The target was a DUF3883 domain-containing protein from Streptomyces, and the sequence used may represent just one domain of it. The site combined a helical face with a neighboring stretch of strand and loop.

Target sequence: MPIPFNPDQPEDAPLDRSPGFTAEQVEGKKKPQRRRRGAGYISDPKKRKTIELHAEDHAVAHYEARGWTVEKLGKPYDLRCTRGTEERHVEVKGTTGAPTNVELTINEVLHARDKNNTVALYVVSDIKVDTHTDPYTASEGRVSHYPDWEPAEEDLRPRKYEYRLPDTTG

The binder was a 118-residue nanobody, numbered here sequentially along the chain and not by an antibody scheme.

Starting sequence: EVQLVESGGGLVQPGGSLRLSCTASGMISSLILMGWYRQAPGNQRELAATIFSDGSPYYADSVKGRFTISRDKNTVYLQMNSLKPEDTAVYYCHLYPSSSFPGKGNYWGQGTQVTVSS

A model of the two together, with the target as the first chain:
Amino acid sequence: MPIPFNPDQPEDAPLDRSPGFTAEQVEGKKKPQRRRRGAGYISDPKKRKTIELHAEDHAVAHYEARGWTVEKLGKPYDLRCTRGTEERHVEVKGTTGAPTNVELTINEVLHARDKNNTVALYVVSDIKVDTHTDPYTASEGRVSHYPDWEPAEEDLRPRKYEYRLPDTTG
Amino acid sequence: EVQLVESGGGLVQPGGSLRLSCTASGMISSLILMGWYRQAPGNQRELAATIFSDGSPYYADSVKGRFTISRDKNTVYLQMNSLKPEDTAVYYCHLYPSSSFPGKGNYWGQGTQVTVSS
Repeated sequence: MPIPFNPDQPEDAPLDRSPGFTAEQVEGKKKPQRRRRGAGYISDPKKRKTIELHAEDHAVAHYEARGWTVEKLGKPYDLRCTRGTEERHVEVKGTTGAPTNVELTINEVLHARDKNNTVALYVVSDIKVDTHTDPYTASEGRVSHYPDWEPAEEDLRPRKYEYRLPDTTG
Repeated sequence: EVQLVESGGGLVQPGGSLRLSCTASGMISSLILMGWYRQAPGNQRELAATIFSDGSPYYADSVKGRFTISRDKNTVYLQMNSLKPEDTAVYYCHLYPSSSFPGKGNYWGQGTQVTVSS
């Protein structure tokens, strides 16, 4: 049975556009000290957290304005919203980029597909982060809200697998 | 320090119009939304309208089609048309900043009275 993948980064996060340079032009050919892990995503943990909190603020404000009571959970989903007898679970995604793709864990996908749940996806894109303040500040954000969300298999692309090693035979 | 300064309330006949404004002073660069709540005597404070940082408005059903919310930077406006006696209330400016903004939670104005007299 294949192990479900666990995406590690949003695809539409700002890419590190620094050219993939080697340290060969610097003294001793050593690798430059990296501020980021891997190309193509936001590696600064403070910036990532700022983006996440800002997107969550949008989602909370959205549901509270509509009369929902909102509880911030973090797991197994981001928000639990209740209004009378209605209950909705909200997955919140934030990015500084355009709202083209988001990364989901397998648990998020399975949760949204469970018929006992009503799940929303709440995407806040085009977020601006000012890293010259302490703490970092975030502003703006364009909302894409999917209130009855169930991801279709054809809209998903696996990004990473965990492979369980077979026993050695010899 | 954030302060909200409201203006534009008053007395108006049914069918009339008023325009409320609210300006947030201080360092408000990390807004989620601004808006207006209202409270009639003996009632709980209720949402009238909000506008999110992306310009998306949201209206209570009771005012939809008659009220228009708009925002220019740190100033929010509420154009109230076709006013009815049931719109009589104290209107409170509301501001919800990002968690990244120093300071706490929701900010409220002191309120401005709107009276629609038949």

All structures were computed, and the effect of each edit was inferred from the modelled interface, not measured.

The helical face ran from target T50 to R66, and the adjoining stretch from Y136 to V143. In the starting model, binder I32 lay against target D57 and H58, while binder L33, F52 and Y96 gathered around target A61. Binder L47 and Y58 covered target A65, with Y58 also reaching R66. In CDR3, S98 and S99 hydrogen-bonded to the helix, and S100 joined S30 of CDR1 in bonding to the backbone of target A138. Each mutant was compared with the baseline, meaning the best design up to that point.

Y58N was predicted to be unfavorable for binding. The binder's CDR2 tyrosine had rested on target A65 and R66, where a ring can cover both a methyl group and the long stem of an arginine. Asparagine is shorter and more polar, and may have been unable to supply that surface. The mutant gave no reliable pose, so its contacts could not be read.

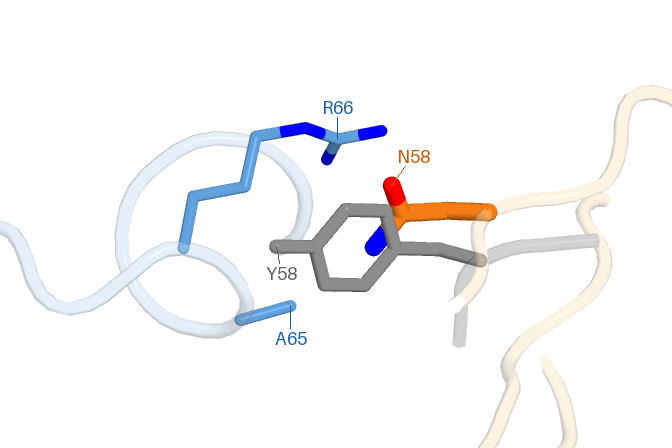
Binder edit Y58N beside target A65 and R66, with the old side chain in gray, the new one in orange and target residues in blue. Each close-up shows one of several predicted models, with close polar atoms joined by dashes; a bond that most other predictions lack is treated as absent in the text.

In the Y58W mutant, the binder's modelled hold on the target was much weaker. Tryptophan kept an aromatic ring at the position facing target A65 and R66, but again the binder could not be placed with confidence. Aromatic character alone was evidently not enough, and the size and shape of tyrosine may have mattered too.

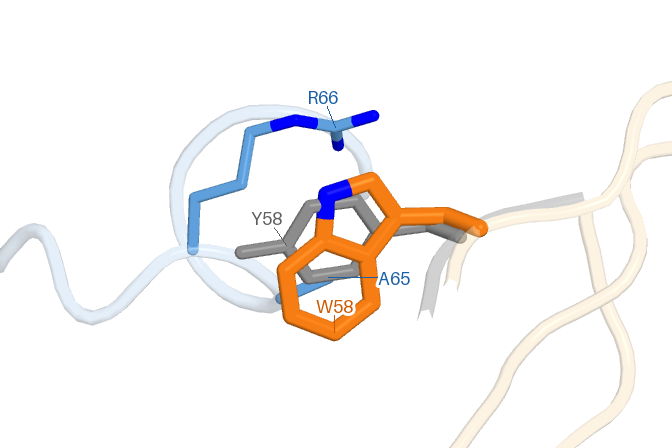
Binder edit Y58W near target A65 and R66.

The S30G mutant was predicted to bind more strongly. The CDR1 serine had hydrogen-bonded to the backbone of target A138, whereas glycine only brushed target H54, A138 and S139. Meanwhile, binder F101 gained packing against target T137. Removing the side chain may have let the neighboring CDR3 settle against the strand, a gain worth more than the lost bond. S30G entered the baseline.

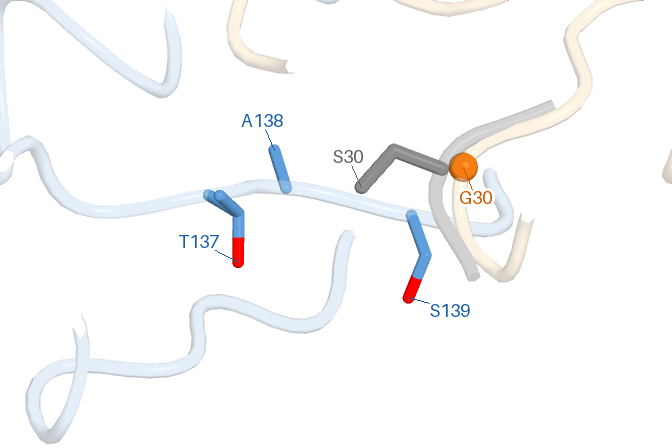
Binder edit S30G with target T137, A138 and S139.

Predicted affinity for S99R was compromised. The CDR3 serine had bonded to target D57 through both its backbone and its hydroxyl. Arginine kept the backbone bond, packed on target L53 and D57, and formed salt bridges with E56 and D57. However, it also brought a positive charge close to target K72, the pose shifted, and binder S98 lost its bond to D57. Repulsion and extra bulk probably outweighed the new charge pairs.

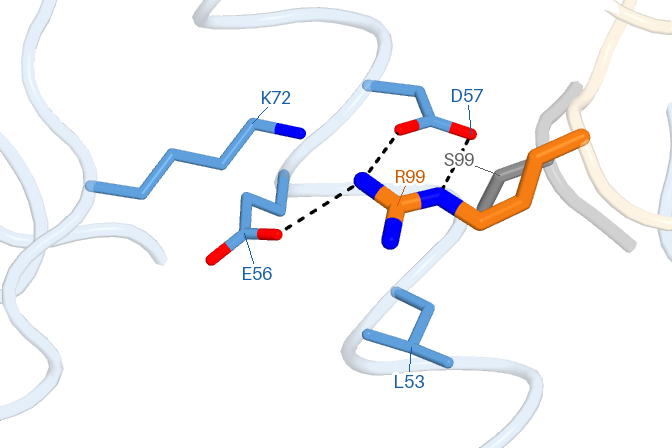
Binder edit S99R among target L53, E56, D57 and K72.

S98D was computed to be unfavorable for binding. The binder's serine had hydrogen-bonded to target H54 and D57. Aspartate kept the bond to H54 and packed on both residues, but set one carboxylate next to another at D57. Binder G30 gained a backbone bond to target A138, while binder S100 lost its own bond there, and both S100 and F101 came off target T137. The like charges may have pushed CDR3 out of position.

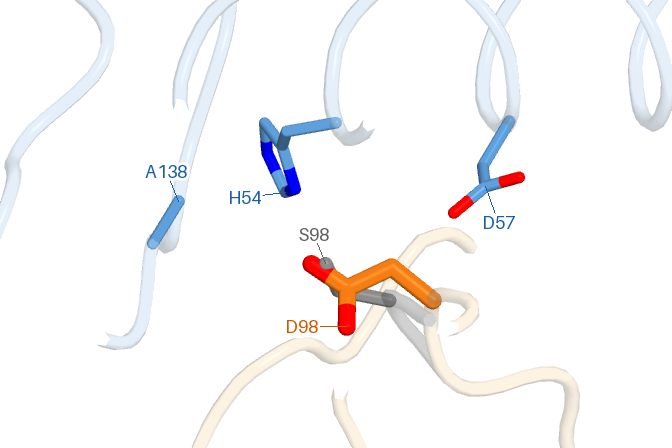
Binder edit S98D with target H54, D57 and A138.

With G30L, the binder's predicted grip on the target was weaker. Where glycine had made only glancing contact, leucine packed on target T137. That contact came with the loss of hydrogen bonds elsewhere: binder S98 to target H54, binder S100 to the A138 backbone, and binder D54 to the V143 backbone. Since glycine had outperformed both serine and leucine, this position seemed most useful when it left room for its neighbors.

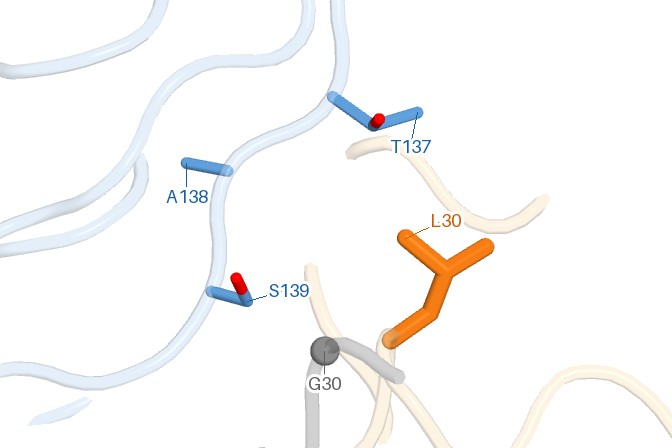
Binder edit G30L beside target T137, A138 and S139.

The S100T mutant probably bound more strongly, according to the prediction. Threonine preserved the serine's packing on target T137 and its hydrogen bond to the A138 backbone, and added packing on target T50. Binder I32 also gained contact with target H54, and binder Y96 with target D57, although the bonds from binder D54 to target V143 and from binder S98 to target D57 were lost. The added methyl group likely filled space between helix and strand without sacrificing the hydroxyl. S100T was carried forward alongside S30G.

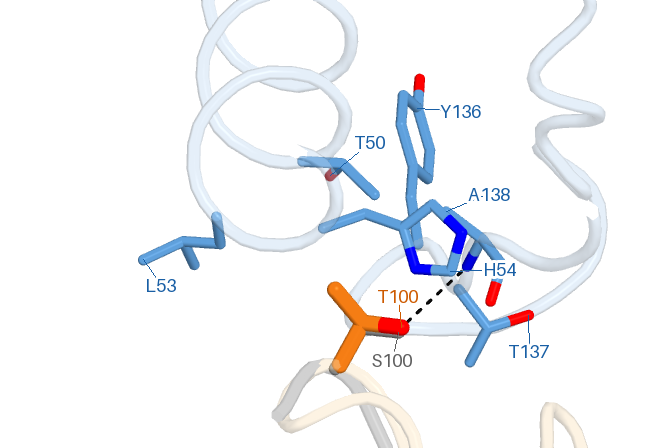
Binder edit S100T with target T50, L53, H54, Y136, T137 and A138.

Predicted affinity for F101Y was essentially unaltered. Either ring at this CDR3 position packed on target T137, and the added hydroxyl found no hydrogen-bond partner on the target. Binder I32 lost its contact with target H54, at no clear cost. The baseline kept phenylalanine.

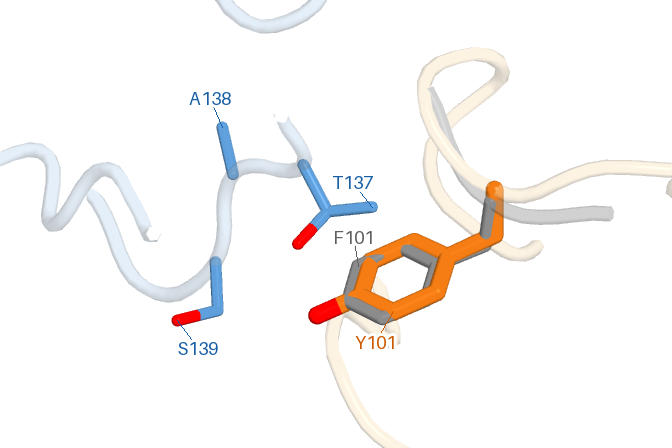
Binder edit F101Y near target T137, A138 and S139.

S99R, now made on the baseline carrying S100T, was predicted to be strongly unfavorable for binding. Arginine again replaced the serine's side-chain bond to target D57 with salt bridges to E56 and D57, keeping the backbone bond and packing on L53 and D57. This time it also hydrogen-bonded to the backbone of target L53, but it still sat close to K72. On both backgrounds the longer list of contacts accompanied a poorer result, suggesting that a compact, neutral side chain suited this patch of mixed charges better.

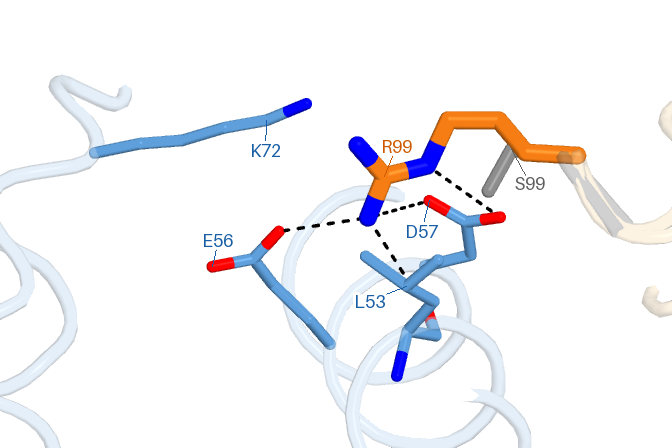
Binder edit S99R with target L53, E56, D57 and K72.

In the Y58E mutant, the computed hold on the target was far weaker. Glutamate packed on target R66 and formed a salt bridge with it, but did not retain the tyrosine's contact with A65. A charge pair at the edge of an interface competes with water and often yields little. Taken with the asparagine and tryptophan results, this pointed to the particular fit of the tyrosine ring as the useful feature.

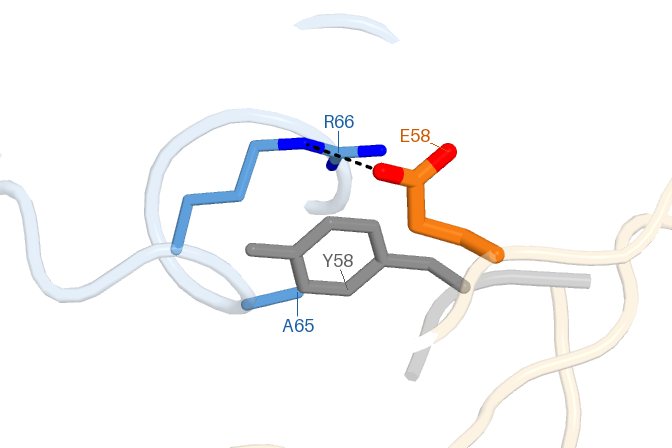
Binder edit Y58E beside target A65 and R66.

The G105N mutant was expected to bind more strongly. Neither glycine nor asparagine at this CDR3 position touched the target consistently, so direct contacts did not explain the gain. Asparagine allows fewer backbone conformations than glycine and might have steadied the loop, but that was conjecture. G105N joined S30G and S100T in the baseline.

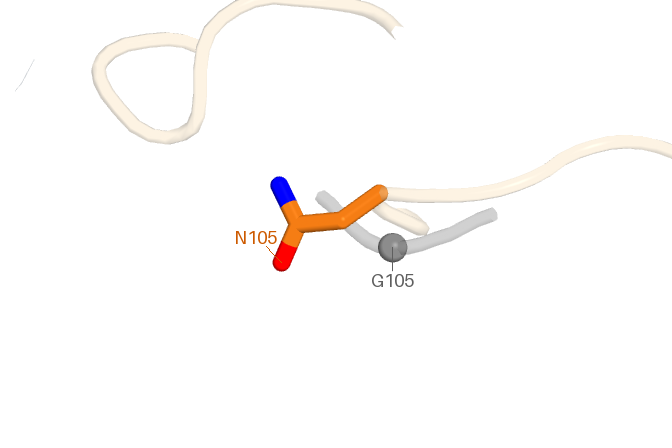
Binder edit G105N, with no target residue close enough to be drawn.

Modelled affinity for T100I was severely compromised. In the baseline, the binder's threonine packed on target T50, L53 and T137 and bonded to the A138 backbone. Isoleucine, also branched but lacking a hydroxyl, lost that bond and the helix contacts, and lay against target P135 and T137. Binder F52 also came off target H58, and binder D54 off target R142. Serine and threonine had both made the backbone bond, so a small hydroxyl-bearing side chain probably anchored this part of the loop.

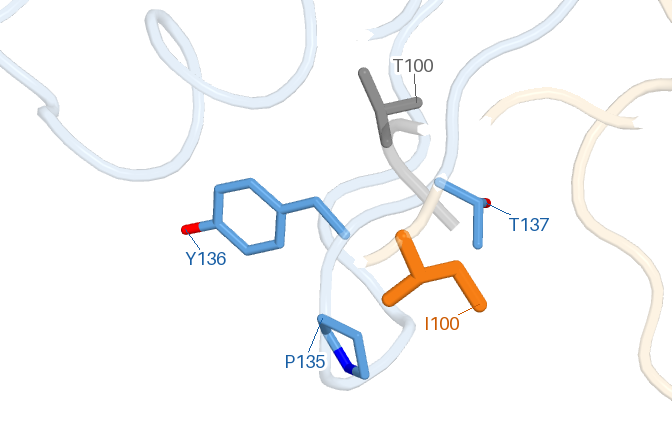
Binder edit T100I with target P135, Y136 and T137, the old binder laid onto the new pose.

F101Y, repeated on the baseline carrying G105N, was predicted to be about neutral for binding. Tyrosine kept the packing on target T137 and extended it to A138, while binder F52 lost contact with target H58 and binder D54 with target R142. The position appeared to accept either ring, and phenylalanine again stayed.

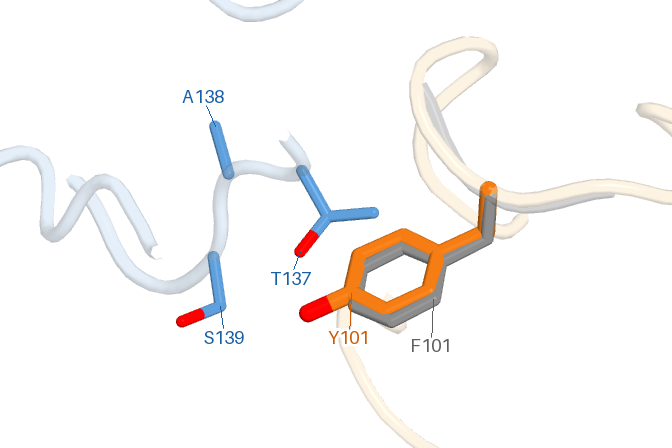
Binder edit F101Y with target T137, A138 and S139.

With D54E, the binder's predicted hold on the target was much weaker. The CDR2 aspartate had packed on target R142 and hydrogen-bonded to the backbone of V143. Glutamate carried the same charge but merely grazed target G141 and V143. Its extra methylene probably put the carboxylate out of register with the backbone, which suggested that reach mattered more here than charge alone.

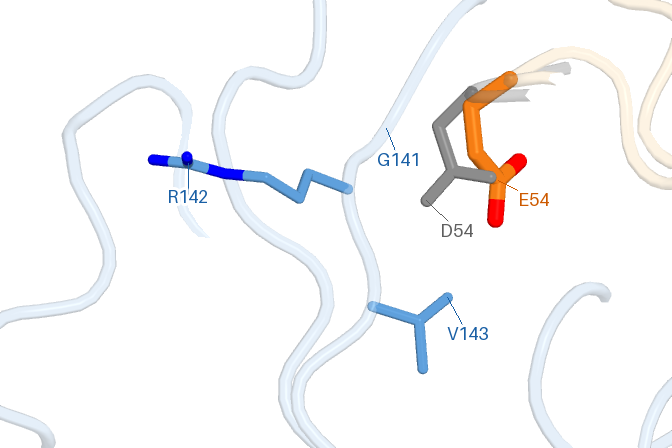
Binder edit D54E near target G141, R142 and V143.

The L33Y mutant was computed to bind far less strongly. Both side chains at this CDR1 position packed on target A61, but the surrounding contacts changed. Binder I32 lost target H54, binder F52 lost target H58, and binder Y96 lost target D57. A regained bond from binder S98 to target D57 and new packing of binder T100 on target H54 did not compensate. The larger ring may have propped the central hydrophobic cluster away from the helix.

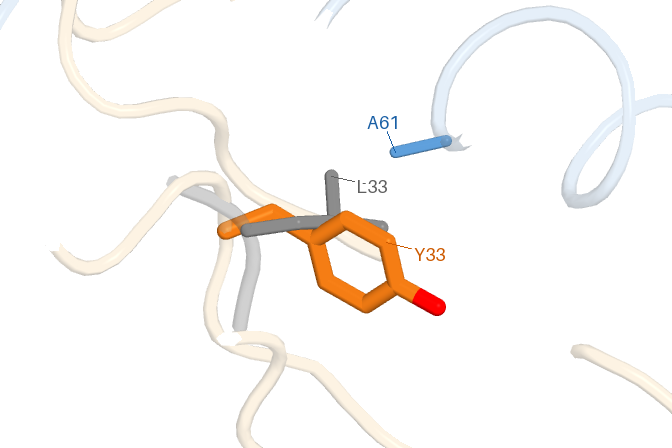
Binder edit L33Y against target A61.

Predicted affinity for S98L fell sharply. The binder's serine had hydrogen-bonded to target H54, which a leucine side chain cannot do, and the mutant yielded no dependable pose. Aspartate had also fared poorly here despite keeping that bond, so the position probably called for a side chain that was small and uncharged as well as polar.

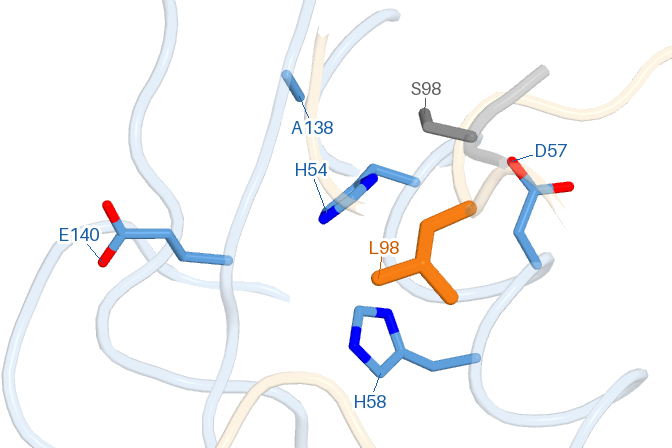
Binder edit S98L with target H54, D57, H58, A138 and E140, the mutant laid onto the earlier design's pose.

The best design overall was S30G+S100T+G105N. It was predicted to bind far better than the starting nanobody, and its interface was modelled with confidence.

Final sequence: EVQLVESGGGLVQPGGSLRLSCTASGMISGLILMGWYRQAPGNQRELAATIFSDGSPYYADSVKGRFTISRDKNTVYLQMNSLKPEDTAVYYCHLYPSSTFPGKNNYWGQGTQVTVSS

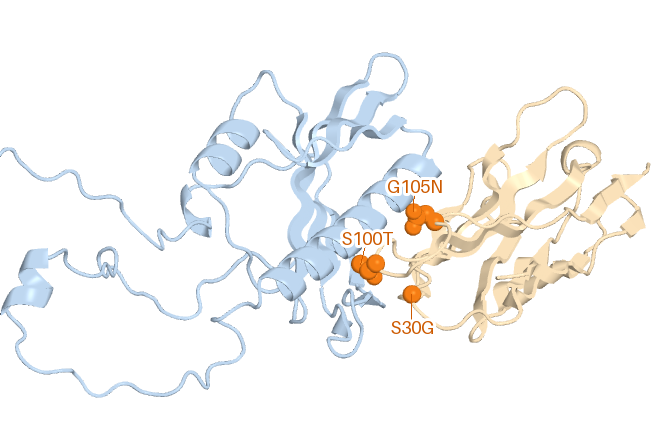
The whole final complex, with the target in pale blue, the binder in pale orange and the side chains that differ from the start as orange spheres.

On this target, the predictions favored close, uncharged packing along the helix. Binder I32, L33, F52 and Y96 covered the face formed by target H54, D57, H58, A61 and H62, while binder L47 met target A65 and Y58 met R66. Leucine was preferred to tyrosine at binder position 33, and tyrosine to every replacement tried at 58.

In CDR3, they favored small hydroxyl-bearing side chains: serine at 98 for target H54, serine at 99 for D57, and threonine at 100 to bond to the A138 backbone while packing on T50, L53 and T137. Either phenylalanine or tyrosine served at binder position 101. Elsewhere on the binder, they favored glycine at 30, the short reach of aspartate at 54 for the target's V143 backbone and, for reasons the contacts left open, asparagine at 105.

The predictions argued against bulk at binder positions 30 and 33, large hydrophobic side chains at 98 and 100, an acid beside target D57, and an arginine near target K72. New salt bridges did not make up for the neutral side chains they replaced.